A binder for this site has to cover exposed hydrocarbon without stranding the charges around it. The target, an OmpH family outer membrane protein from Sphingobacteriaceae, presented a helical surface where leucines, a valine and a phenylalanine lay among lysines and acidic side chains. All structures and binding effects were predicted by computation, not measured.

Target sequence: MKKLILFTLALFFSVDQCNAQLAVINSKKVMLSVPAFAKTDTLIAKETAVYAAEYNKKQLFLNQLIKVADSLYKLNAKSELANKAIADAQASEKDLKSYADVSNKKLLEYKQLLQQPYIDKVMDAIKAVASRLKYMQVIDNASVGMLYVNPLSDITNQVINELKSK

Starting design, an 86-residue minibinder: DDDDDELDDLPADELMAAMSTFADVADDDDLEALIDYLERLIDDLDDDDDDDDDDKKRVKRLLRKFIRLLKKARKANKKWKKDMAQ

Modelled complex:
């Protein structure tokens, strides 16, 4: 009885010694395998172009206000009209800076709205594959630039297959 | 007699070039906004000020020349859009 129990505990500990494993993925390759994720980049680029076009229009208009103010200042530096034109150009510059800040925030929120569900699905697939294969940690080689990776520790294709089965 | 020559006395050449560049690339809403701005500047000059200030008269003529240039561009853009719609 005591010898059988001790043998069973030793067998149990031997199984545990096989579980401390590090896996590697290439997150860029995984994300490229999701066609709907690639469409989010196109949508984000189109939205960015809309904000960039409006920013460029506002910048062009500000440039004209600056030219008007400069011309009036050169004509009469003390004129009330030159001071008003300068103040108007300054107000337009403040509006342009505010537009840029708001636009960048909206673009970040739009990117998160579109892409976060796919990032979450990839994270779930990584967890599922790592758990099934008894890996304790997964490192993203796209971020680190590892000098050597044993192909048996690379779970990139298994994560891609997991995403396709869901 | 010297109406066209008054622009020669101001830093008008660079400003006229800038207005022409703006007129070539601006849409109708931006053209209208700048026209409205320049018209408001002229209205501010017409406030109750001292008498015949020659500099004010020169500035008003300059601003009206810019407004005419911008209005020409708006008219040309409208004609171009009609021609391209066929």

## Candidate 1

L15E/F22A/Y37S gave a predicted loss in affinity. In the starting binder, L15 lay against target K67, F22 covered target L60, F61 and Q64, and Y37 touched target L65 while hydrogen-bonding to D88. The mutant could not be placed reliably. Stripping away so much nonpolar surface was a likely cause, though no mutation could be singled out.

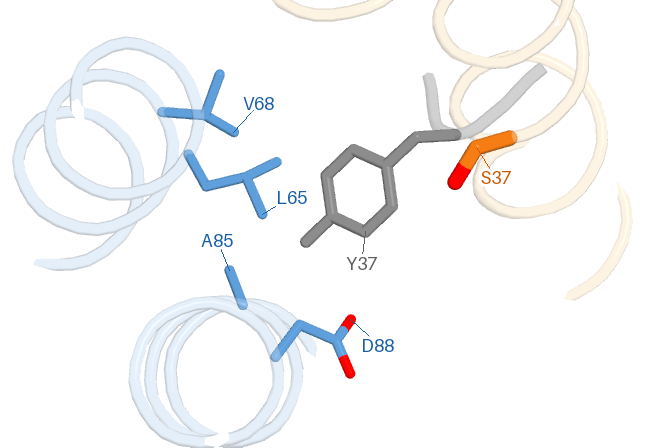
Y37S laid onto the earlier pose near target L65 and D88, with the old side chain gray, the new one orange and target residues blue. Dashes in these pictures mark polar contacts in a single prediction; the description keeps to bonds found in a majority of the models.

## Candidate 2

With L41V in place, the binder was expected to bind worse. Leucine on the second helix had reached target L81, whereas the valine variant had no dependable pose. The shorter, β-branched side chain may have fallen short or suited the helix less well.

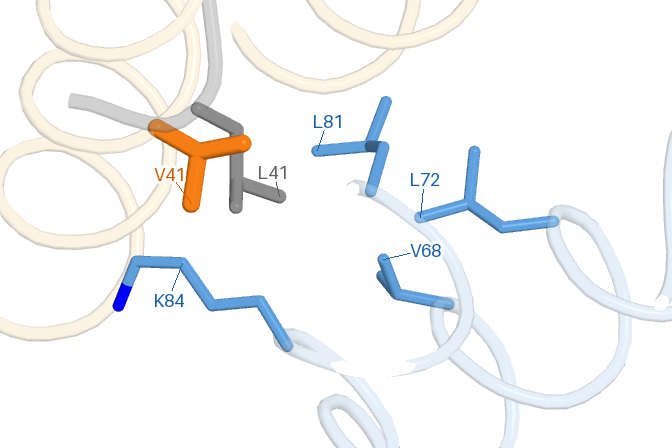
L41V with target V68, L72, L81 and K84.

## Candidate 3

The binder bearing L34K/D44S was predicted to hold the target less well than the best design so far, still the starting one. L34 had rested on target F61 and Q64, and D44 had paired with target K84. No clear binding mode remained. Putting a charge against an aromatic ring or removing the salt bridge could each have been responsible.

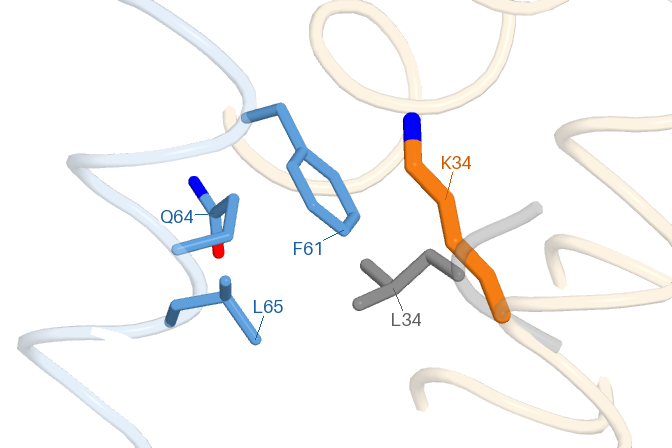
L34K with target F61, Q64 and L65.

## Candidate 4

Modelling indicated that P11I greatly strengthened the interface. Isoleucine kept proline's contacts with target S71 and K74 and added L75. Binder L15 gained target V68, while binder L10 lost target L75 and binder V59 lost L72 and L75. The larger hydrophobe, which also restored a backbone NH, probably seated the first helix better. P11I was carried forward.

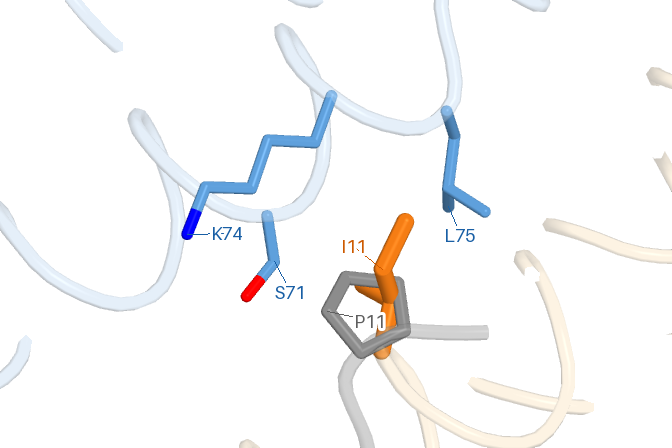
P11I with target S71, K74 and L75.

## Candidate 5

L34M/D48R produced a computed gain in affinity. Flexible methionine retained target F61 and Q64 and extended to L65. Binder D48 had sat close to the like-charged target E80, and arginine turned that repulsion into a salt bridge. Either change could have helped, and both were kept.

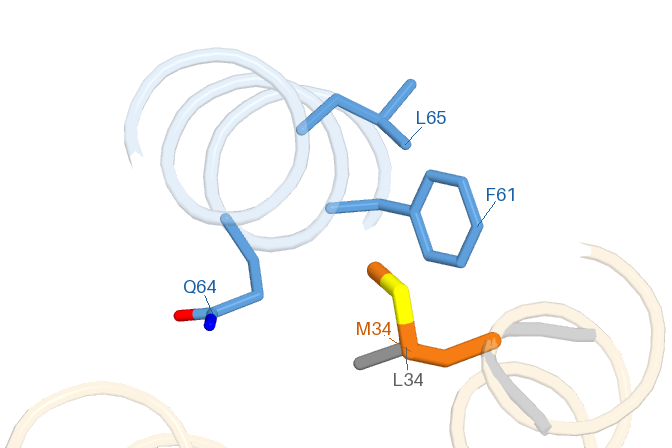
L34M with target F61, Q64 and L65.

## Candidate 6

With A33Q, predicted binding stayed about the same. Glutamine lay on target F61 as alanine had, while binder M34 slipped off target L65. The longer polar side chain found no new partner and was not adopted.

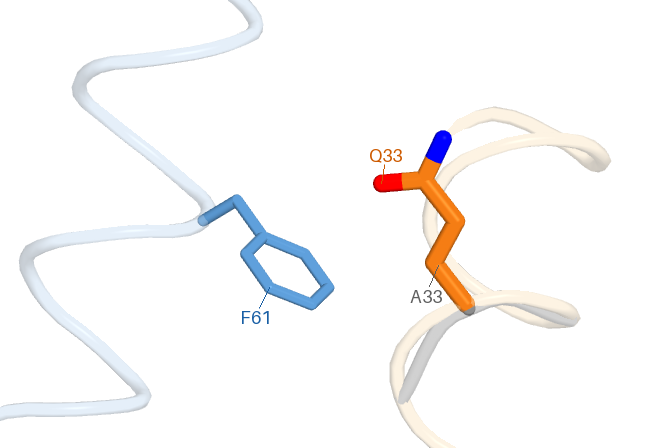
A33Q with target F61.

## Candidate 7

The L41F binder was modelled as sticking less well than the best design so far. Phenylalanine added target L72 and A85 to leucine's L81 and K84, and binder V59 regained target L72, but binder D44 stopped packing against target K84. Wider contact did not mean a better fit, perhaps because the ring crowded its neighbours.

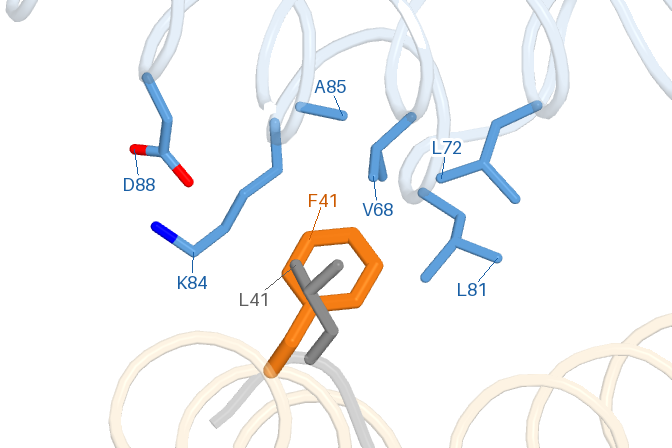
L41F with target L72, L81, K84 and A85.

## Candidate 8

In the model, D8A/A33Q left the interface about as strong as before. Alanine only grazed target L75, which aspartate had leaned on, and Q33 again met target F61. The contact made by D8 appeared dispensable, but the pair was not retained.

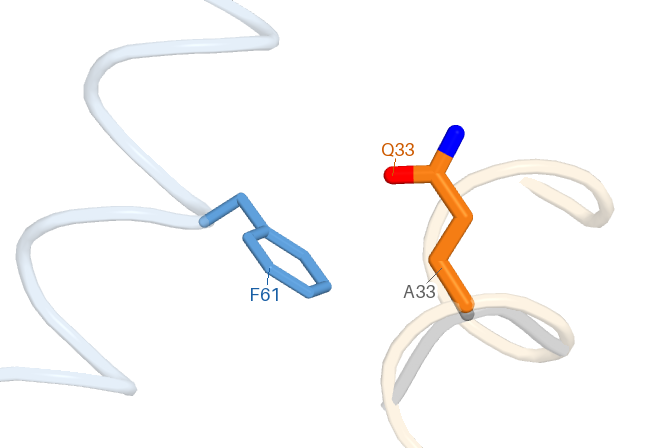
A33Q with target F61.

## Candidate 9

D30Q/L41E brought a large predicted loss in affinity. Q30 hydrogen-bonded to the backbone of target K57 but gave up aspartate's contact with F61. E41 formed a salt bridge with target K84, yet placed a carboxylate against L81 and near the acidic D88. Binder L15 and D27 also lost packing on target K67 and K57, respectively. Charge in a largely nonpolar spot was a plausible cause, though not an isolated one.

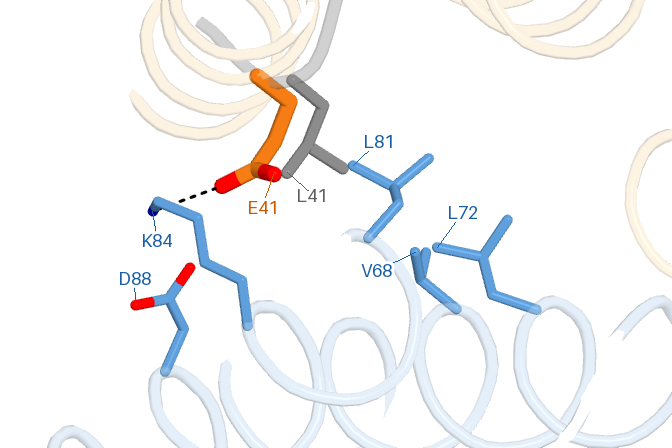
L41E with target L81, K84 and D88.

## Candidate 10

With V59I, the binder was expected to bind much as before. Both side chains merely brushed target L72 and L81 from the third helix, which seemed too distant for one extra carbon to matter. Valine stayed.

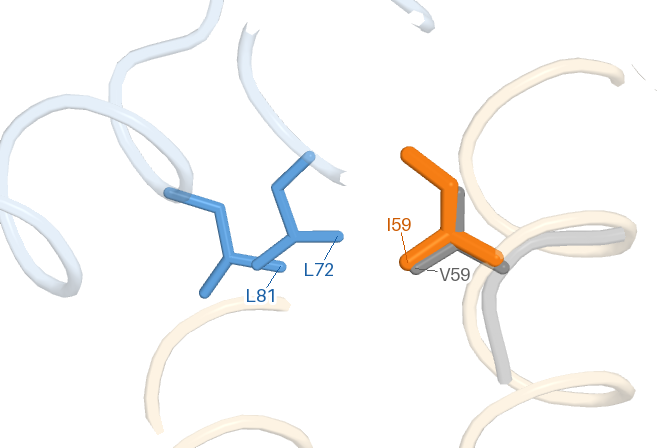
V59I with target L72 and L81.

## Candidate 11

The binder bearing D8A/D28E was predicted to attach about as well as the best design so far. A8 again drew back from target L75, and neither acid at binder position 28 had a lasting partner on the target. Neither mutation was kept.

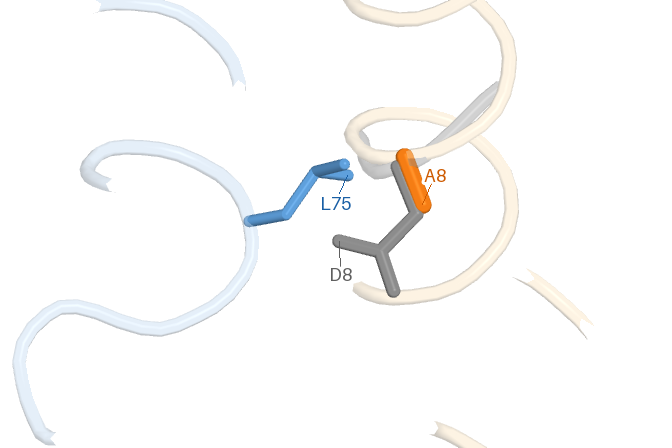
D8A with target L75.

## Candidate 12

Modelling suggested that D55L left binding essentially unchanged. Aspartate had made no consistent contact, whereas leucine reached target N76. A hydrophobe against a peripheral polar amide probably offered little, and it was set aside.

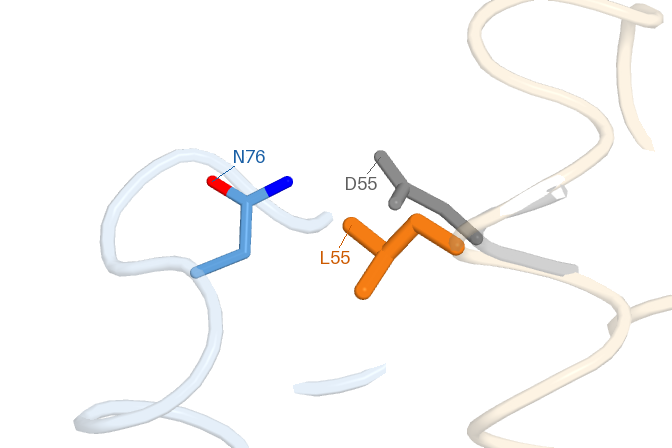
D55L with target N76.

## Candidate 13

L15M/F22L/R48H caused a steep drop in computed affinity. M15 kept target V68 and S71 but lost K67, L22 kept target L60 and Q64 but lost F61, and H48 gave up the salt bridge to target E80. Binder M19, D27 and D30 also shed contacts, although binder E14 gained a salt bridge with target K74. The loosening was widespread and could not be assigned to one mutation.

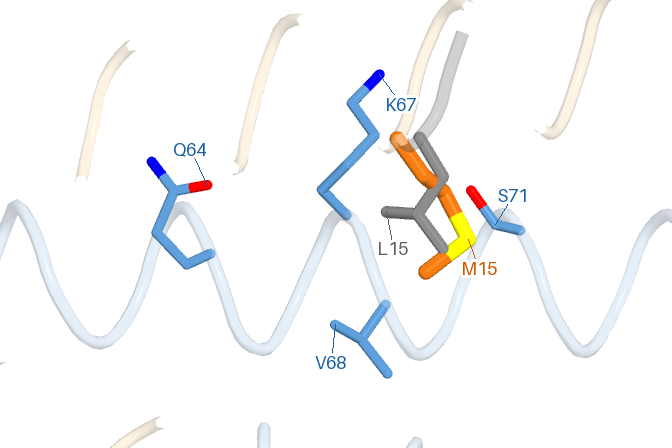
L15M with target K67, V68 and S71.

## Candidate 14

With D8H/A33W/R48H in place, predicted binding was far worse. H8 kept its contact with target L75 and added a hydrogen bond to that residue's backbone. W33 lay on target F61 as alanine had, and H48 held target E80 by a hydrogen bond instead of a salt bridge. Tryptophan's bulk or the lost charge may have hurt, but the contacts did not explain so large a fall.

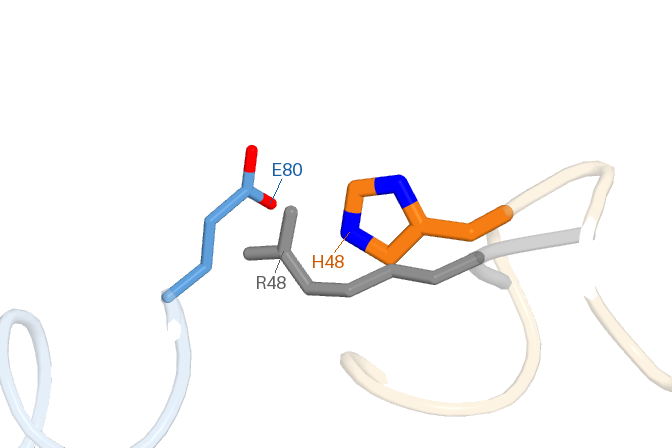
R48H with target E80.

## Candidate 15

The L7R/A18S/D30V binder was predicted to grip better than the best design so far. Where L7 had no regular partner, arginine hydrogen-bonded to the backbone of target K74. S18 traded alanine's packing on target K67 for a hydrogen bond to Q64. V30 stayed against target K57, and binder D29 moved onto that lysine despite approaching target E54. Binder positions 22 and 30 both lost target F61. The new hydrogen bonds may have outweighed these costs, but the mutations were only tested together. All were carried forward.

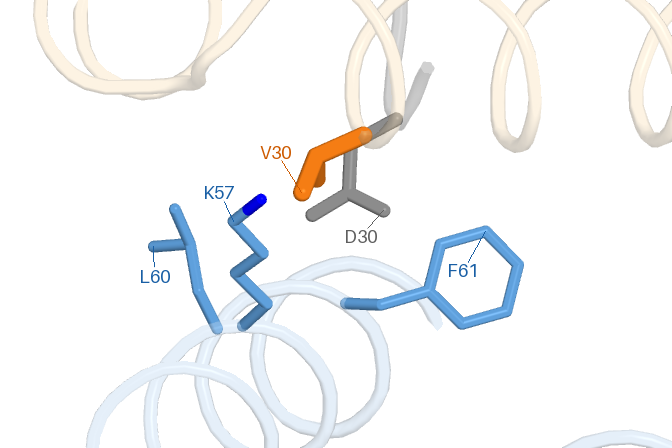
D30V with target K57, L60 and F61.

## Candidate 16

According to the model, V25Q/R40E/R48S left the interface about equally strong. Q25 touched target L60 as valine had, and E40 formed a salt bridge with target K84 where arginine had been idle. S48 hydrogen-bonded to target E80, which R48 by then hardly reached. These polar additions brought no net benefit and were not kept.

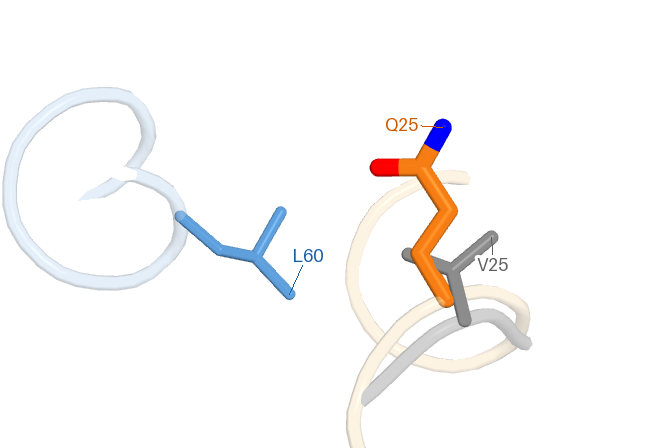
V25Q with target L60.

## What the target wants

Candidate 15 was the best overall. It carried L7R/P11I/A18S/D30V/L34M/D48R and had a confidently modelled interface, with predicted binding far better than at the start.

Final design: DDDDDERDDLIADELMASMSTFADVADDDVLEAMIDYLERLIDDLDDRDDDDDDDKKRVKRLLRKFIRLLKKARKANKKWKKDMAQ

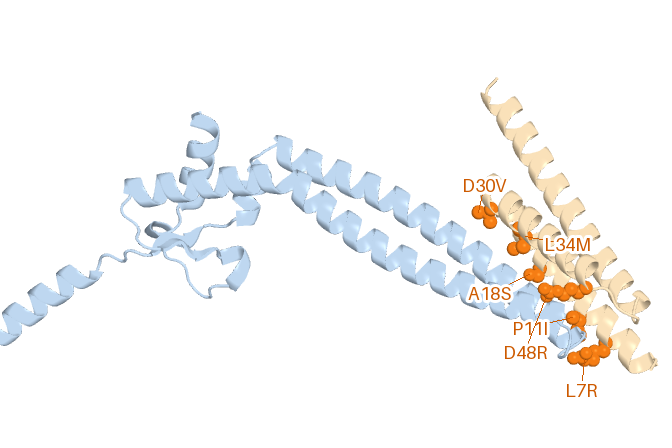
The final complex, with the target pale blue, the binder pale orange and side chains that differ from the start as orange spheres.

The predictions favored a hydrophobic face across the binder's first two helices. The clearest support was for isoleucine at 11, against target S71, K74 and L75, and for leucine at 41, against target L81 and K84, where smaller and larger replacements both fared worse. Binder L15 on target V68, F22 on L60, M34 on F61 and Y37 on L65 and D88 completed that face, although these positions were only varied in combinations.

Around it, the favored design paired binder D27 and D29 with target K57 and binder D44 with target K84, while binder R7 and S18 supplied hydrogen bonds. At 48, near target E80, arginine arrived with a gain, serine was later tolerated, and histidine appeared only in much poorer combinations.

The predictions argued against shrinking the central hydrophobes or giving them a charge, and against assuming that extra contacts meant tighter binding. The mutations tried at binder positions 28, 55 and 59 made little predicted difference.